Antibody Fv replacements against a helix-turn-helix transcriptional regulator from Acidimicrobiia

Target sequence: MAKSDSPIGTSVEAHNEQRSARSHKFRETQERLRPFEEIARVVIMRRAELGLTQQELAERMSTTKSVVSRIESGQHRSGTDTLRRLAQALDGHAVIGFEFDSAQPTTPDLVRL

Starting Fv, with each chain numbered sequentially: VH: EVKLLESGPGLVQPSQTLSLTCTVSGFSLSDYVVSWVRQPPGKGLEWIAAIYVLGDKKYNSALKSRLSINRDTSKSQVFLKMNSLQTEDTAIYFCTRFDMPTGGFYWGPGTMVTVSS VL: DIQMTQSPPSLSASLGDKVTITCQASQDISNRLAWYQQKPGKAPRQLIRYASTLLLGTPSRFSGSGSGRDFSFSISNVASEDIASYYCLQYDEGNTFGAGTKLEIK

Every structure here, and every gain, loss or tie in binding, is computed rather than measured.

Trial 1. Once heavy G104L is made, the Fv is predicted to grip the target more tightly than the starting design does. Neither glycine nor leucine at this CDR-H3 position makes a lasting target contact. Elsewhere, heavy Tyr52 stops resting on target Ser62, and light Asp92 no longer sits close to the like charge of target Glu59. Leucine may steady the loop or indirectly ease that repulsion, though both are inferences. This variant becomes the reference.

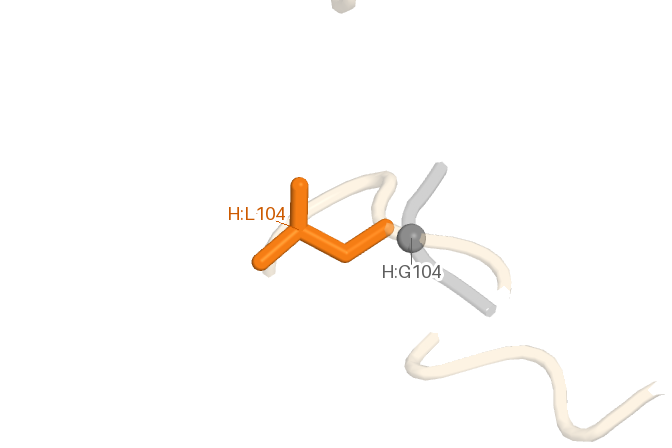
Heavy G104L, with no target residue near enough to draw; close-ups show the old side chain in gray, the new in orange and target residues in blue. Only one of the repeated predictions is pictured each time, with dashes for its possible hydrogen bonds; the text follows the consensus of the predictions, so the two can differ.

Trial 2. The predicted effect of heavy G55E on binding is neutral. Gly55 lies in CDR-H2 between Leu54 and Asp56, both of which touch the target, but it has no stable contact itself. Glutamate finds no partner either, so the reference keeps glycine.

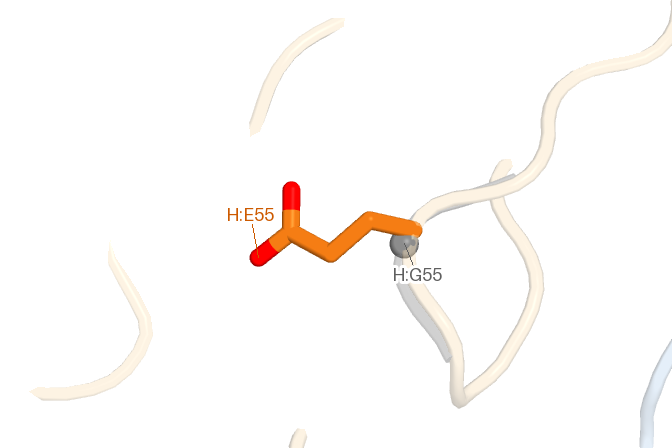
Heavy G55E, with no target residue close enough to draw.

Trial 3. Upon heavy L54G together with light Y50R, the modelled complex forms less readily. Heavy Leu54 in CDR-H2 lies against target Thr63 and Thr82, whereas glycine only grazes target Arg85. Heavy Ser30 and Asp31 also lose their bonds to Arg85, and heavy Asp56 loses its hydrogen bond to Thr63. In CDR-L2, light Tyr50 brushes target Glu59, while arginine has no regular contact. Removing the leucine's nonpolar bulk is a plausible cause, but the two replacements cannot be separated here. Neither is kept.

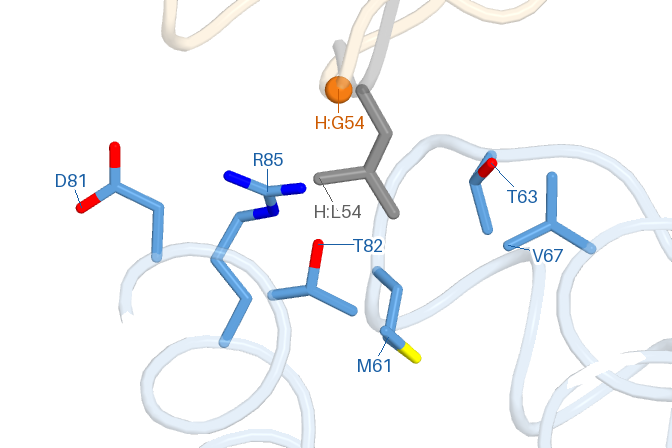
Heavy L54G with target Met61, Thr63, Val67, Asp81, Thr82 and Arg85.

Trial 4. The computed outcome of heavy K58N for engagement of the target is essentially no change. The long lysine side chain in CDR-H2 leans on target Thr64, and the shorter asparagine gives up that contact. It seems to contribute little. The reference retains Lys58.

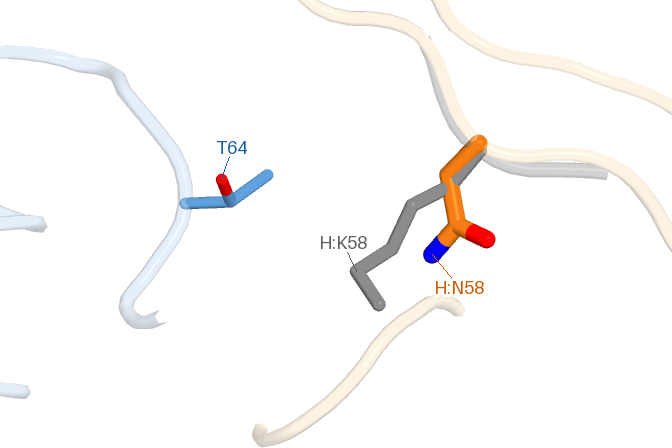
Heavy K58N beside target Thr64.

Trial 5. Heavy Y52G probably makes a far worse binder, going by the prediction. The Tyr52 ring in CDR-H2 covers Thr63 and Thr64 in a loop of the target. With glycine, the model cannot place the Fv reliably, so there are no new contacts to read. The ring likely supplies a broad packing surface, and glycine may also loosen CDR-H2. Tyrosine stays.

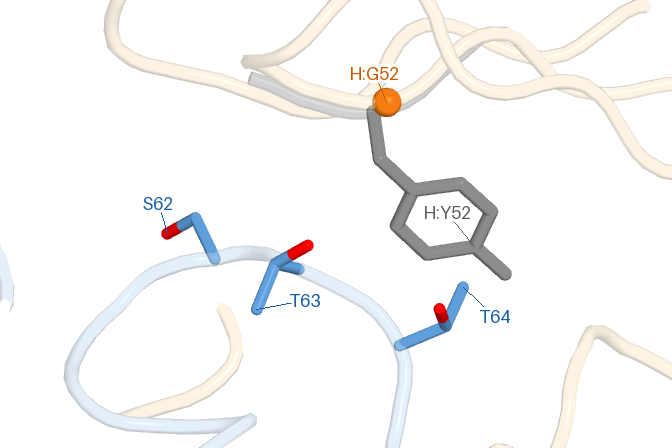
Heavy Y52G laid onto the earlier design's pose, with target Ser62, Thr63 and Thr64.

Trial 6. Once heavy D56N is made, the Fv is expected to hold the target far more loosely than the reference does. Asp56 in CDR-H2 hydrogen bonds to target Thr63 and Thr64, including the Thr64 backbone, and sits against Val67. Asparagine is nearly the same size, yet the variant has no dependable bound arrangement. It removes the charge and trades an accepting oxygen for a donating NH2, which suggests that this cluster of target donors needs a carboxylate. Aspartate stays.

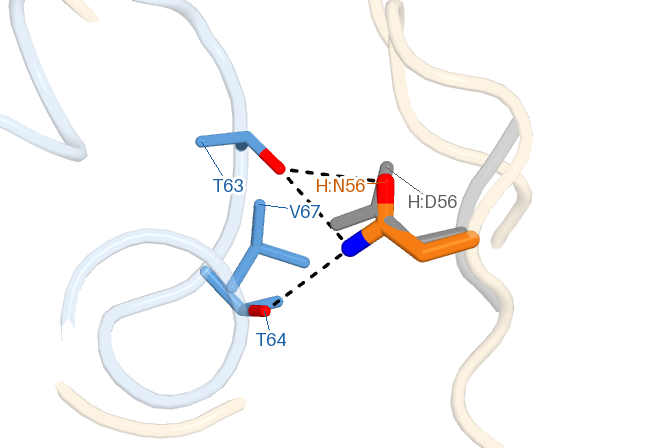
Heavy D56N with target Thr63, Thr64 and Val67.

Trial 7. The effect of light Y50K plus light N95S on predicted binding is favorable. Tyr50 in CDR-L2 only skims target Glu59, and lysine makes no persistent contact. Position 95 in CDR-L3 has none as either asparagine or serine. The contacts do not explain the gain, and neither replacement can be credited alone. Both enter the reference, joining heavy G104L.

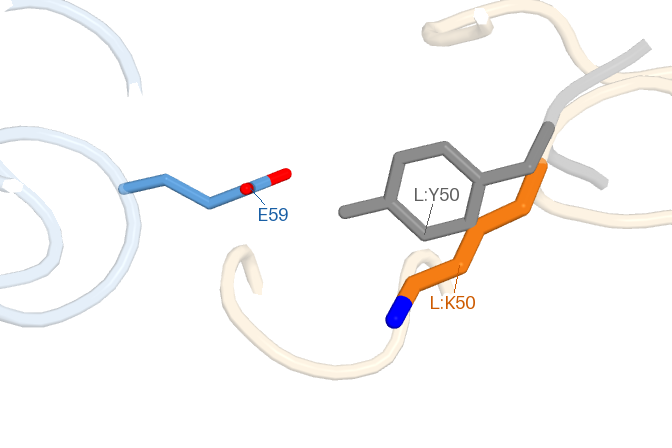
Light Y50K near target Glu59.

Trial 8. Upon heavy D31M and heavy Y52H, the complex is predicted to form far less readily. Asp31 in CDR-H1 has a salt bridge with target Arg85, which uncharged methionine cannot make. Histidine offers a smaller, more polar ring than Tyr52 for covering target Thr63 and Thr64. No trustworthy placement emerges. The result agrees with trial 5 on the value of tyrosine, but either replacement could be responsible, and both are dropped.

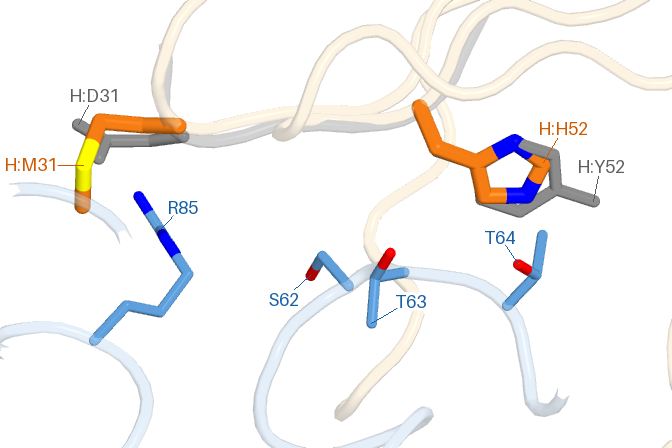
Heavy Y52H and D31M with target Ser62, Thr63, Thr64 and Arg85.

Trial 9. For engagement of the target, heavy M100K brings a large predicted loss. Met100 in CDR-H3 nestles against target Glu59 and Ser62. Lysine keeps both contacts and adds a hydrogen bond to the target Thr63 backbone, while heavy Pro101 settles onto target Arg60. However, light Asp92 loses its backbone hydrogen bond to target Gln55, and the lysine makes no salt bridge with Glu59. Partly burying a charge may cost more than the added contacts repay. The reference keeps methionine.

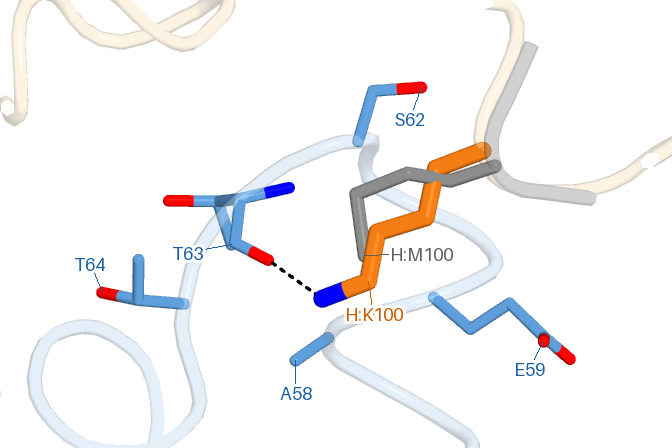
Heavy M100K with target Ala58, Glu59, Ser62, Thr63 and Thr64.

Trial 10. Heavy L54I is probably a worse binder, as modelled. Leucine touches both target Thr63 and Thr82, while isoleucine reaches only Thr63. The two are equal in size and similarly nonpolar, but isoleucine branches nearer the backbone, so shape appears to matter. This also fits the predicted loss in trial 3, where Leu54 was removed. Leucine stays.

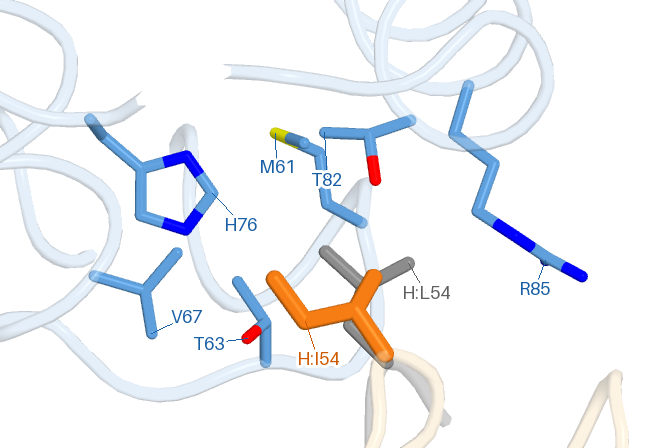
Heavy L54I with target Met61, Thr63, Val67, His76, Thr82 and Arg85.

Trial 11. Once heavy D56Q and heavy K58F are made, the computed grip on the target is far looser than that of the reference. Gln56 still hydrogen bonds to target Thr63 and lies against Thr64 and Val67, but both the side-chain and backbone bonds to Thr64 are gone. Phe58 loses the lysine's contact with Thr64. Given trials 4 and 6, the missing carboxylate is the likelier cause, although a cost from phenylalanine cannot be excluded. Neither is carried forward.

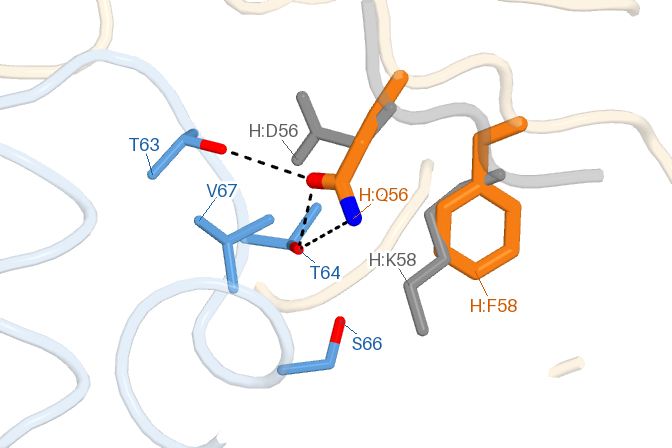
Heavy D56Q and K58F with target Thr63, Thr64, Ser66 and Val67.

Trial 12. The modelled effect of light R32Q on binding is detrimental. Arg32 in CDR-L1 forms a salt bridge with target Glu59 and rests against Gln55 on the same helix. Glutamine manages only a hydrogen bond to Glu59, and light Asp92 loses its backbone bond to Gln55. A shorter, neutral side chain seems a poor substitute for a positive charge facing this acidic residue. Arginine stays.

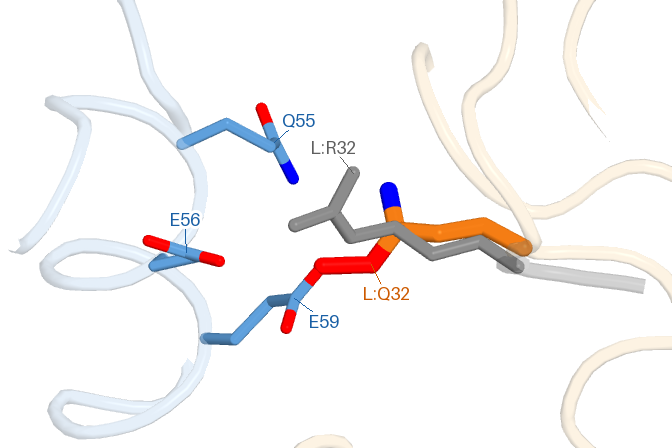
Light R32Q with target Gln55, Glu56 and Glu59.

Trial 13. Upon heavy L54Q with heavy M100N, the complex is expected to form much less readily. Leu54 normally meets target Thr63 and Thr82, and Met100 meets target Glu59 and Ser62. With polar amides at both positions, the model finds no convincing way to seat the Fv. This fits a preference for nonpolar packing at these sites, without showing how much each contributes. Both replacements are discarded.

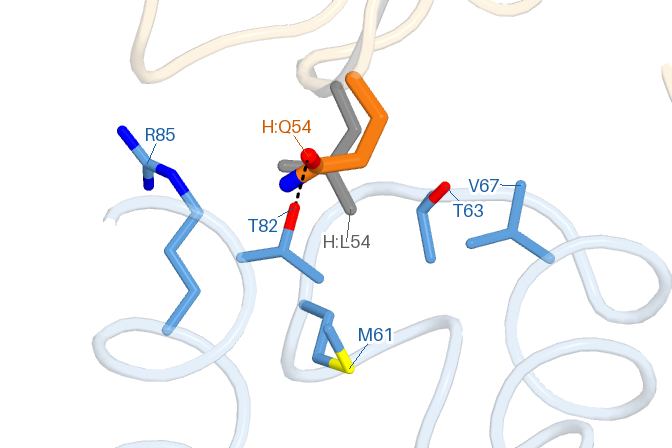
Heavy L54Q with target Met61, Thr63, Val67, Thr82 and Arg85.

Trial 14. The outcome of heavy S30P for target engagement is no real change in the prediction. Ser30 in CDR-H1 hydrogen bonds to target Arg85 through its backbone, whereas proline is only just in touch with it. That bond looks dispensable, perhaps because heavy Asp31 still pairs with the same arginine. The reference keeps serine.

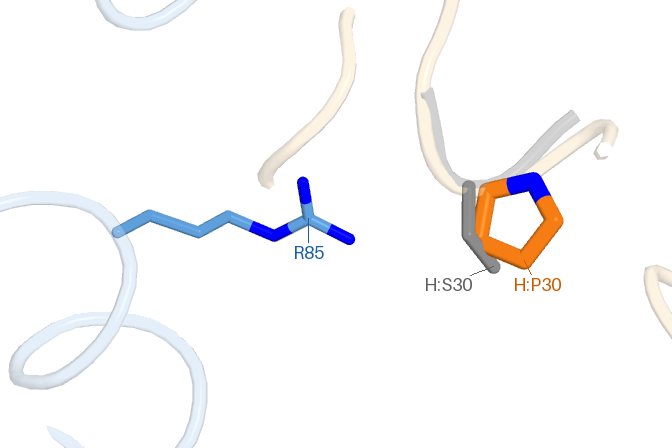
Heavy S30P beside target Arg85.

Trial 15. Light L55E is probably a neutral change, according to the model. Neither leucine nor glutamate at this CDR-L2 position has a consistent target contact, so the new charge apparently has little to attract or repel. The reference is unchanged.

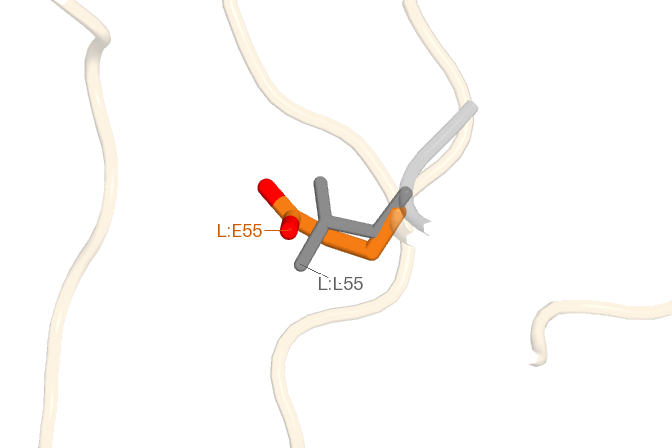
Light L55E, with no target residue in drawing range.

Trial 16. Once heavy P101E is made, the Fv is predicted to hold the target much more loosely than the reference does. Pro101 in CDR-H3 lightly touches target Glu59, Arg60 and Ser62. Glutamate grazes only the first two and forms no salt bridge with Arg60. Such faint contacts hardly explain so large a drop. Proline may fix the loop shape that presents heavy Met100, or the added negative charge may be unwelcome near Glu59. Proline stays.

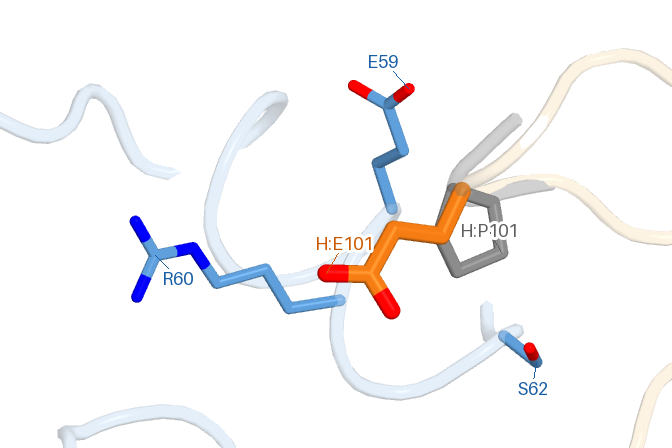
Heavy P101E with target Glu59, Arg60 and Ser62.

Trial 17. The effect of light D92L on computed binding is favorable. In CDR-L3, both aspartate and leucine lie against target Gln55 and hydrogen bond to it through the binder's backbone, so that bond does not require an acidic side chain. Light Arg32 stops touching Gln55 but keeps its salt bridge to target Glu59. The contacts show no obvious gain, though an uncharged side chain may be easier to bury beside this acidic helix. Leu92 joins the reference.

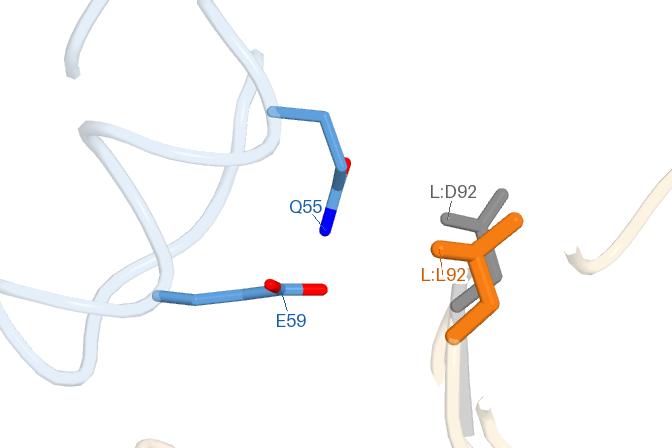
Light D92L with target Gln55 and Glu59.

Trial 18. Upon heavy G55E, now made on the updated reference, the modelled complex forms about as readily as before. As in trial 2, neither glycine nor glutamate at this CDR-H2 position engages the target steadily. Glycine stays.

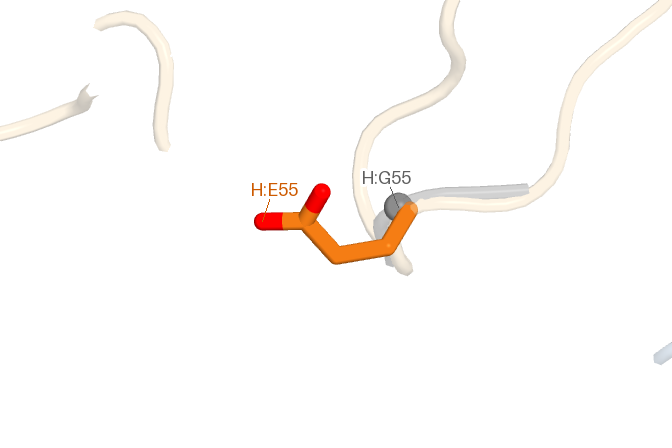
Heavy G55E on the updated reference, with no target residue near enough to draw.

The best design overall comes from trial 17 and carries heavy G104L with light Y50K, N95S and D92L. It is predicted to bind far better than the starting Fv, with moderate confidence in the modelled interface.

Final sequence: VH: EVKLLESGPGLVQPSQTLSLTCTVSGFSLSDYVVSWVRQPPGKGLEWIAAIYVLGDKKYNSALKSRLSINRDTSKSQVFLKMNSLQTEDTAIYFCTRFDMPTGLFYWGPGTMVTVSS VL: DIQMTQSPPSLSASLGDKVTITCQASQDISNRLAWYQQKPGKAPRQLIRKASTLLLGTPSRFSGSGSGRDFSFSISNVASEDIASYYCLQYLEGSTFGAGTKLEIK

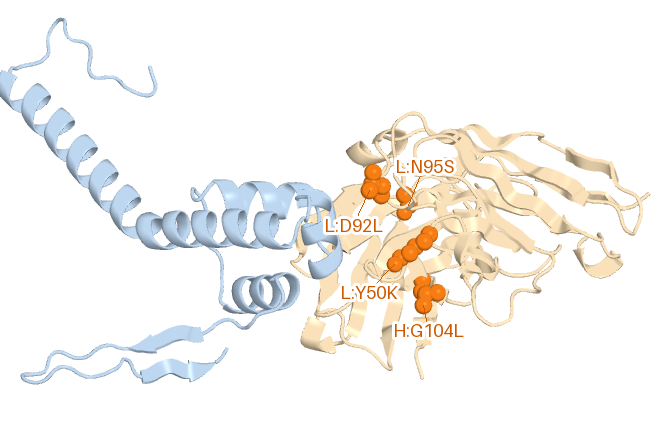
The whole final complex, with the target in pale blue, the binder in pale orange and side chains that differ from the start as orange spheres.

Against this target, the predictions favor an interface centered on its Ser62, Thr63 and Thr64 loop. That calls for a short carboxylate at heavy Asp56, a large aromatic ring at heavy Tyr52, and leucine's particular shape at heavy Leu54 to reach target Thr82. Heavy Val33 and Val53 also lie against Ser62, and heavy Asp31 pairs with target Arg85, though none of these three is tested alone. Along the target helix bearing Gln55 and Glu59, the predictions favor a positive light Arg32, a nonpolar light Leu92, and an uncharged heavy Met100 followed by Pro101.

They argue against amides at heavy 56, trimming heavy 52, reshaping heavy 54, adding charge at heavy 100 or 101, and neutralizing light 32. Heavy 30, 55 and 58 and light 55 tolerate the single replacements tried. The predicted gains come from keeping the central contacts while changing positions around them, including heavy 104 and the light 50 and 95 pair, which make no steady contact with the target.